Biochemist: The target is a HalOD1 output domain-containing protein from an unclassified Halobaculum.

Target sequence: MSFPTDDANRRTDESGDPTVVHRGFDWSDTDPIEAIVETLTAATGVSATEIDPLQYSVDYDALDRLVRSSTDRRVAVSFPHGDRVVTVTGAGDVYCAES

Starting nanobody: QVQLQESGGGLVQAGGSLRLSCAASERTLSDGTMGWFRQGPGKEREFAAAIIPKSGTAYYADSVKGRFTISRDNDKNTVYLQMNSLKPDDTAVYYCAANDQPIIGPAIPEHMMEYWGQGTQVTVSS

The two are predicted to dock like this:
């Protein structure tokens, strides 16, 4: 079994679709809220302090419980935030797609 | 390979109803996600509704909430979209889509969906 690494958490989008930004994280090392902010910053080009509060778009406690579950890392949560759709997986993936 | 087959499209007057069906060729998606996207004339394809067939949990785009209902029949590997109070703006090609990953939330981007049907036309006349 290979271990996730911080290098994998910092990779650029690999999808080939220029409207989708993807970052990989390890939930044992990074809080999902921080991961979402980092990915939104990369996707939009604005600073973390200028991103609207995520709590207005999603119940972050419920999100945290769902994606940290080790029983099904395939689970994904998708929610709109501004003009994008954010998707977070139990495996550590965060996607920000233009809506 | 999962193949999706839509049916039930057609022409209907505003205020009317239609029911779309999407049959999957295999039961490979029981704990994944199935749903509907639509593409109106000159518009990009957009999310309409989705269901996680294992739990029956459903999600809707704001533009259809309260008017559309998604449901499933797991014995037939089929999902349905009941469309009521139809408006001319609902005119679109409706695509069934599926993925083997449970996706939770009110907005599913199309890049998350792996399997797609050929689409069925719904036309709502004024």
């Amino acid at each position: 079994m290979s271990f996730p690494t911080d290098d994998a958490n910092r990779r650029t989008d690999e999808s080939g679709d220029p409207t989708v930004v993807h970052r990989g994280f390890d939930w044992s090392d990074t809080d999902p809220i921080e991961a979402i902010v980092e990915t939104l910053t990369a996707a939009t080009g604005v600073s973390a302090t200028e991103i609207d509060p995520l709590q207005y778009s999603v119940d972050y406690d419920a999100l945290d419980r769902l994606v940290r579950s080790s029983t099904d890392r395939r689970v994904a949560v998708s929610f709109p935030h501004g003009d994008r759709v954010v998707t977070v997986t139990g495996a550590g993936d965060v996607y920000c797609a233009e809506s | 390979q999962v193949q999706l087959q839509e049916s039930g499209g057609g022409l209907v007057q505003a205020g009317g109803s239609l029911r779309l069906s999407c049959a999957a060729s295999e039961r490979t998606l029981s704990d994944g996600t199935m749903g509907w996207f639509r593409q109106g004339p000159g518009k990009e394809r957009e999310f309409a509704a989705a269901i996680i067939p294992k739990s029956g949990t459903a999600y809707y785009a704001d533009s259809v909430k309260g008017r559309f209902t998604i449901s499933r029949d797991n014995d037939k590997n089929t999902v349905y979209l009941q469309m009521n109070s139809l408006k001319p703006d609902d005119t679109a090609v409706y695509y069934c889509a599926a993925n083997d990953q449970p996706i939770i939330g009110p907005a599913i981007p199309e890049h998350m969906m792996e399997y797609w049907g050929q689409g069925t036309q719904v036309t709502v006349s004024s």

Structural biologist: All the structures and binding effects we discuss are computed rather than measured.

Biochemist: Numbering each chain sequentially, binder Met112 lies in CDR3, against target Thr87 and Tyr95. Is Met112→Phe likely to hurt the interaction?

Structural biologist: Yes, predicted binding falls sharply, and no reliable pose emerges. A rigid ring may not fit where flexible methionine does.

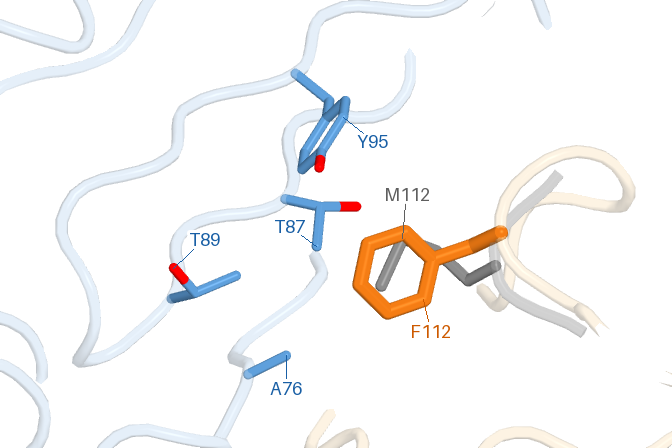
Met112→Phe near target Thr87 and Tyr95, with the old side chain gray, the new one orange and target residues blue. Only one of the repeated predictions is pictured each time, with dashes for its possible hydrogen bonds; a bond that most other predictions lack is treated as absent in the text.

Biochemist: Also in CDR3, Ile104 touches target Leu66 and pairs backbones with Ala76 and Ser78, while binder Ile108 grazes Ser78. Would Ile104→Leu/Ile108→Asp raise or lower binding?

Structural biologist: Lower it greatly, the prediction says, leaving the pose uncertain. Either leucine's different branching or the added charge could be responsible.

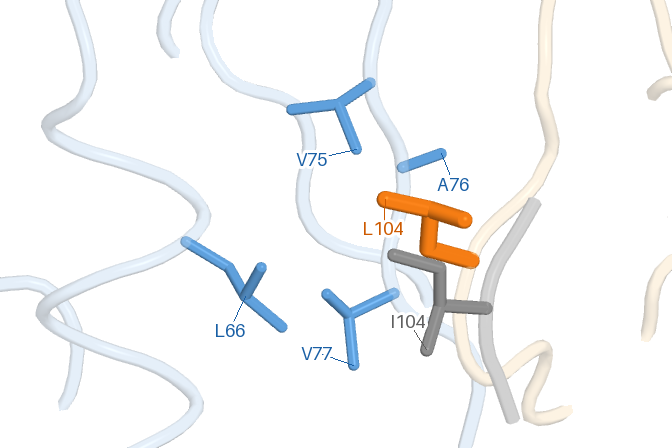
Ile104→Leu, overlaid on the parent's pose, near target Leu66, Val75, Ala76 and Val77.

Biochemist: Next to Ile104, binder Ile103 rests on target Ala76. Describe the predicted effect of Ile103→Val/Ile104→Lys.

Structural biologist: Decline. It is steep, with no dependable complex. Burying lysine's charge beside target Leu66 is a plausible cause, though valine may contribute.

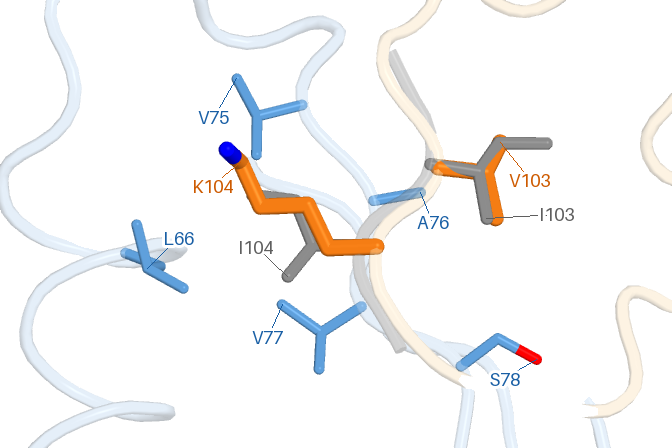
Ile103→Val/Ile104→Lys near target Leu66, Ala76 and Ser78.

Biochemist: Binder Gln101 touches target Arg74 and Ala76 and hydrogen-bonds to Arg74's backbone, while binder Glu110 has no steady partner. Does Gln101→Met/Glu110→Arg reduce affinity?

Structural biologist: No, predicted affinity rises greatly, and this variant becomes the parent for further mutations. Met101 lies against target Arg74, Val75 and Ala76, and Arg110 forms a salt bridge with target Asp17. Broader nonpolar packing and complementary charge may both help.

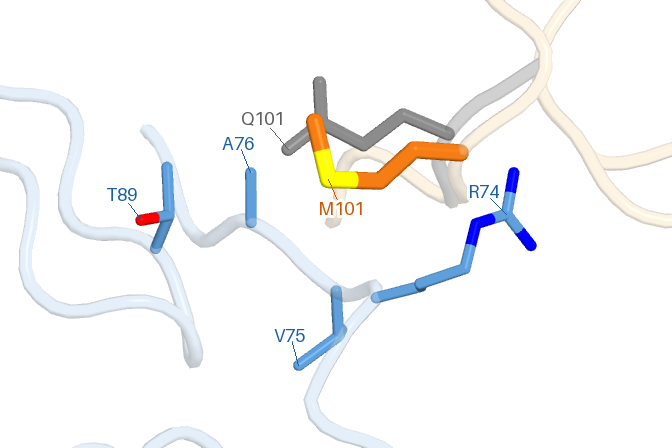
Gln101→Met near target Arg74, Val75, Ala76 and Thr89.

Biochemist: With Met101 on that strand and binder His111 against target Val20 and Tyr95, does Met101→Trp/His111→Arg bind better?

Structural biologist: No, it is predicted to bind far worse and cannot be placed reliably. Tryptophan may be too bulky, or arginine a poor substitute for histidine's compact ring.

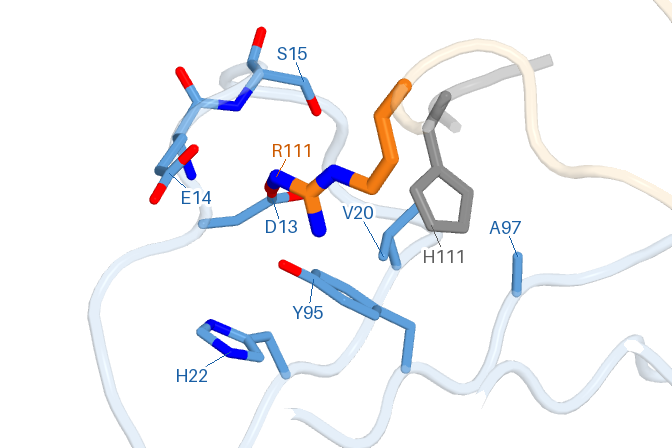
His111→Arg near target Glu14, Val20, His22 and Tyr95.

Biochemist: Binder Pro109 touches target Val85, and Arg110 has its salt bridge. Is Pro109→Asp/Arg110→Ser likely to hurt?

Structural biologist: Yes, modelled binding weakens. Asp109 touches target Val85 and Ala97, but the bridge disappears and binder His111 loses target Tyr95. Those losses, or a negative charge against nonpolar residues, could explain it.

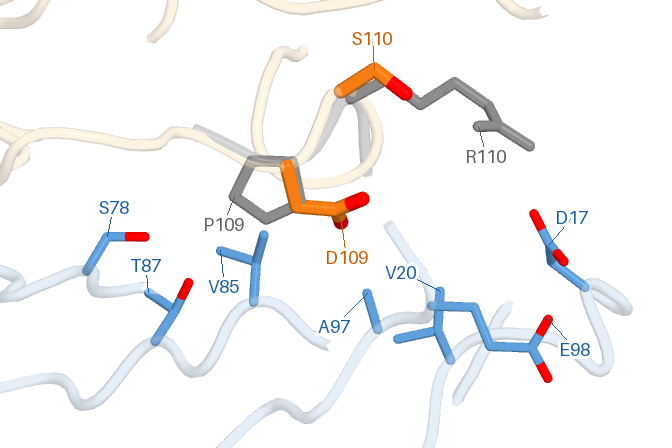
Pro109→Asp/Arg110→Ser near target Asp17, Val85 and Ala97.

Biochemist: Binder Gly105 skims target Ser78, beside Ile104's contact with target Leu66. Relative to the parent, would Ile104→Leu/Gly105→Met raise or lower binding?

Structural biologist: It is expected to lower it substantially, with no trustworthy pose. Both Leu104 variants fare badly, suggesting that isoleucine's shape matters, but each carries a second mutation.

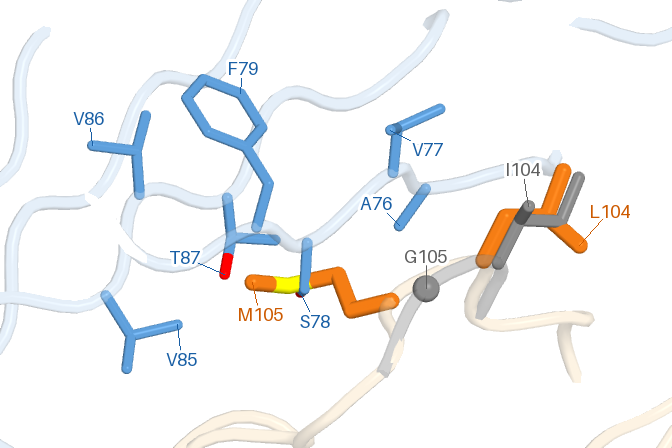
Ile104→Leu/Gly105→Met, overlaid on the parent's pose, near target Ala76, Val77 and Ser78.

Biochemist: Asn99 and Glu114, toward either end of CDR3, make no lasting target contact. What is predicted for Asn99→Thr/Glu114→Asp?

Structural biologist: Improvement. This becomes the parent. Neither new residue touches the target steadily, so the contacts do not explain the gain.

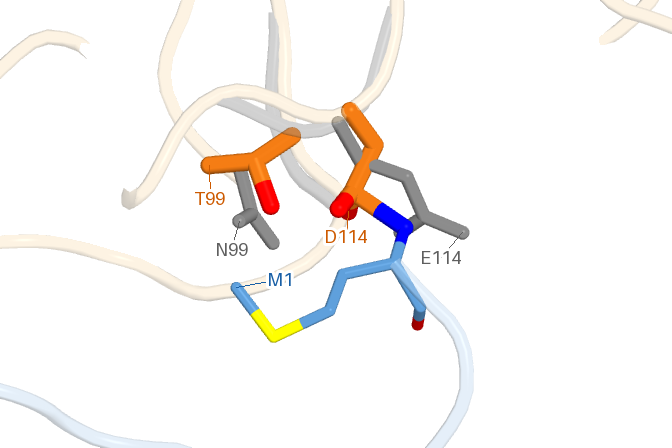
Asn99→Thr/Glu114→Asp, shown with target Met1.

Biochemist: Binder Ala107 now touches target Pro80 and Val85, and its backbone hydrogen-bonds to Ser78. Does Ala107→Ile reduce affinity?

Structural biologist: No, computed affinity stays about level, and the parent is kept. Isoleucine makes the same contacts, so its extra bulk seems tolerated but unrewarded.

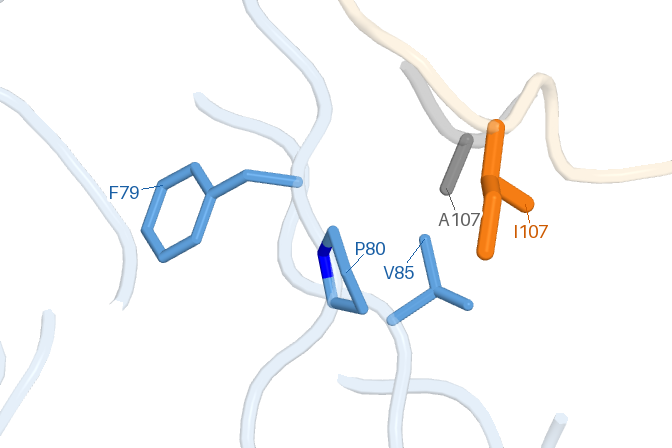
Ala107→Ile near target Phe79, Pro80 and Val85.

Biochemist: Binder Pro102 touches target Val75 and pairs backbones with Ala76, while Pro109 rests on target Val85. Does Pro102→Tyr/Pro109→Gly bind better?

Structural biologist: No, predicted binding is about the same, so the parent stays. Tyr102 keeps the pairing, touches target Asp72 and Arg74, and adds hydrogen bonds to Arg74, which also forms a salt bridge with binder Asp31 in CDR1. However, Gly109 hardly reaches Val85, and Met101 loses target Val75 and Ala76. Gains and losses may cancel.

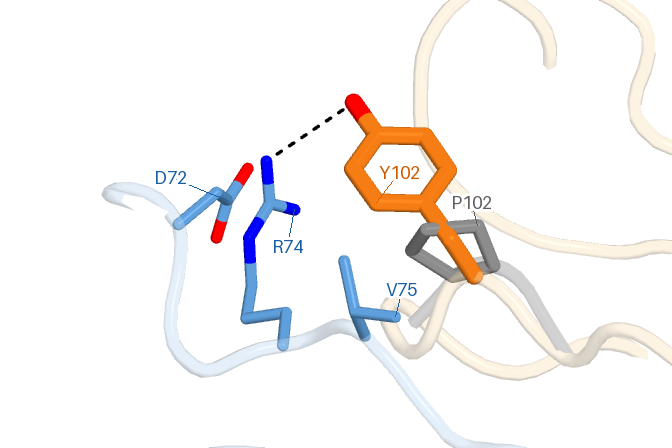
Pro102→Tyr near target Asp72, Arg74 and Val75.

Biochemist: Binder Asp100's backbone hydrogen-bonds to target Arg74, and Gly105 brushes target Ser78. Is Asp100→Asn/Gly105→Pro likely to hurt?

Structural biologist: Yes, the predicted loss is large. Both contacts persist and others appear, including Ile104 against target Val77, but Ala107 loses target Ser78 and Pro80, and Met101 loses target Val75. Proline may distort the loop, though its effect is not isolated.

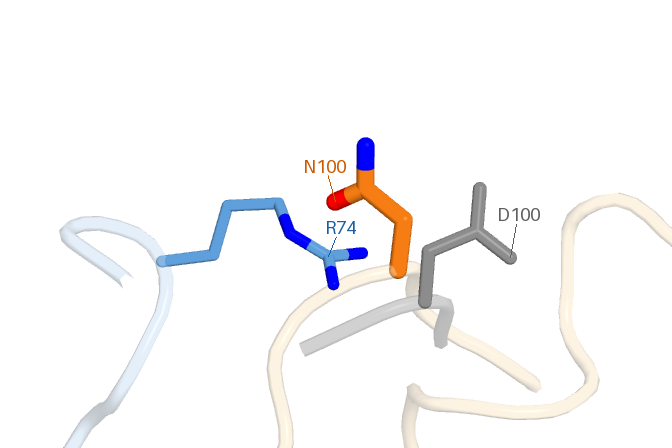
Asp100→Asn beside target Arg74.

Biochemist: Binder Ile103 sits on target Ala76, and Met112 on target Thr87 and Tyr95. Would Ile103→Trp/Met112→Leu raise or lower binding?

Structural biologist: Lower it markedly, in the prediction, with no convincing pose. Tryptophan may crowd the strand, and leucine, like phenylalanine, may fit worse than unbranched methionine.

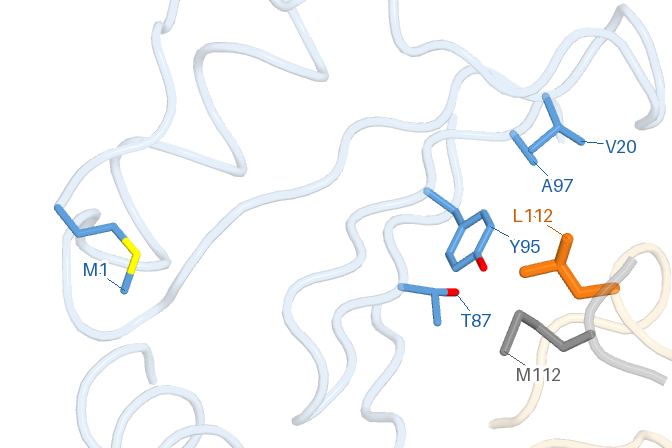
Met112→Leu near target Val20, Thr87 and Tyr95.

Biochemist: Binder Gly105 only grazes target Ser78, and binder Asp114 has no stable contact. A verdict on Gly105→Phe/Asp114→Met?

Structural biologist: Decline. The computed drop is large and the pose unresolved. Position 105 may lack room for a side chain, although losing Asp114 could also matter.

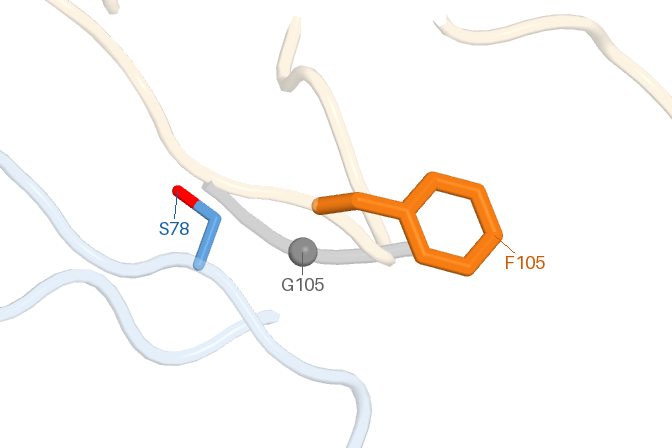
Gly105→Phe beside target Ser78.

Biochemist: Take that glycine again, plus binder His111 on target Val20 and Tyr95. Does Gly105→Asp/His111→Tyr reduce affinity?

Structural biologist: Yes, predicted affinity drops heavily, without a credible complex. The loop may need glycine's backbone freedom, or tyrosine may overfill histidine's site.

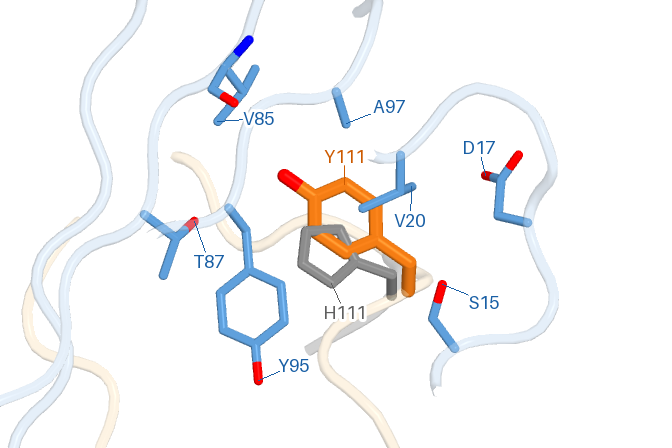
His111→Tyr near target Asp17, Val20 and Tyr95.

Biochemist: Binder Pro102 still touches target Val75 and pairs with Ala76. Does Pro102→Leu alone bind better?

Structural biologist: Yes, predicted binding goes up, making this the parent. Leu102 pairs backbones with both target Arg74 and Ala76. Unlike proline, leucine has an amide hydrogen to donate, which may outweigh losing its Val75 packing and Met101's contacts with Val75 and Ala76. Tyr102 makes that bond too, with any benefit perhaps masked by Gly109.

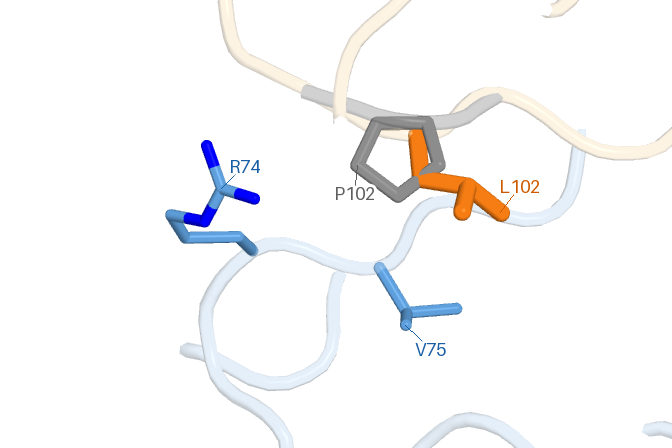
Pro102→Leu near target Arg74 and Val75.

Biochemist: Binder Asp100 bonds to target Arg74, and Ala107 meets target Ser78, Pro80 and Val85. Is Asp100→Arg/Ala107→Ile likely to hurt?

Structural biologist: No, modelled binding is about unchanged, and the parent stays. Arg100 keeps the backbone bond, perhaps explaining why reversing the charge is tolerated. Ile107 loses the Ser78 bond but adds packing against target Phe79.

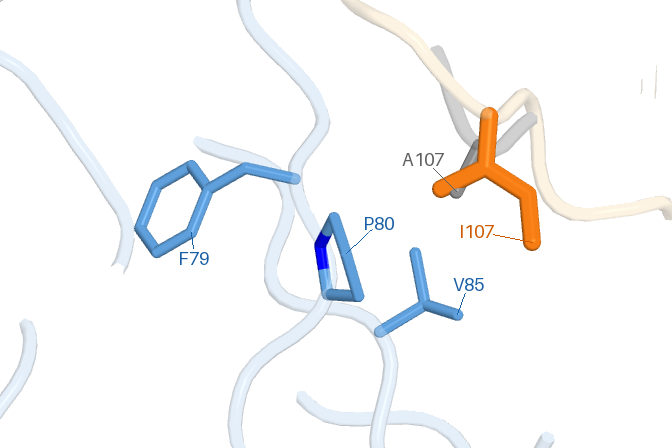
Ala107→Ile beside target Phe79, Pro80 and Val85.

Biochemist: Which design is best overall?

Structural biologist: The one carrying Asn99→Thr/Gln101→Met/Pro102→Leu/Glu110→Arg/Glu114→Asp, which is predicted to bind far better than the start, with a confidently modelled interface.

Final sequence: QVQLQESGGGLVQAGGSLRLSCAASERTLSDGTMGWFRQGPGKEREFAAAIIPKSGTAYYADSVKGRFTISRDNDKNTVYLQMNSLKPDDTAVYYCAATDMLIIGPAIPRHMMDYWGQGTQVTVSS

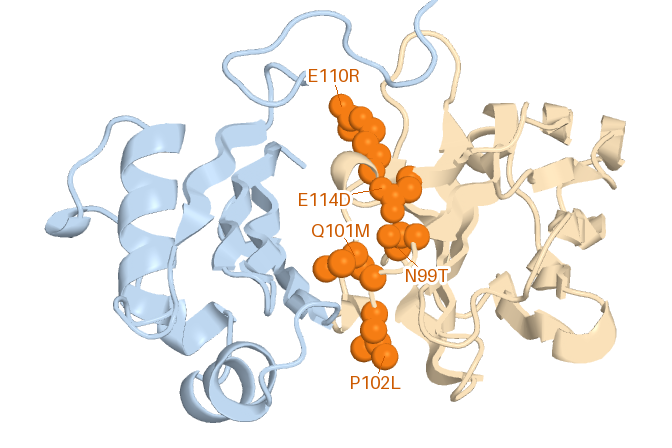
The whole final complex, with the target pale blue, the binder pale orange and mutated side chains as orange spheres.

Biochemist: What does this target want from a binder?

Structural biologist: The predictions favor a CDR3 that runs along target residues Arg74 to Ser78, making backbone hydrogen bonds from binder positions 100, 102, 104 and 107. At 102, they prefer leucine to proline, probably for its free amide.

They also favor closely fitting side chains: Met101 on target Arg74 and Thr89, Ile104 on Leu66, Ala107 and Pro109 on Val85, His111 on Val20 and Tyr95, and Met112 on Thr87 and Tyr95. Arg110 is worth keeping alongside Met101, though its bridge to target Asp17 is not among the final steady contacts. Thr99 and Asp114 help as a pair for unclear reasons, and positions 100 and 107 tolerate the changes tried.

The clearest thing to avoid is phenylalanine at 112. The predictions also discourage replacing Ile103, Ile104, Gly105 or His111, though that evidence comes entirely from paired mutations.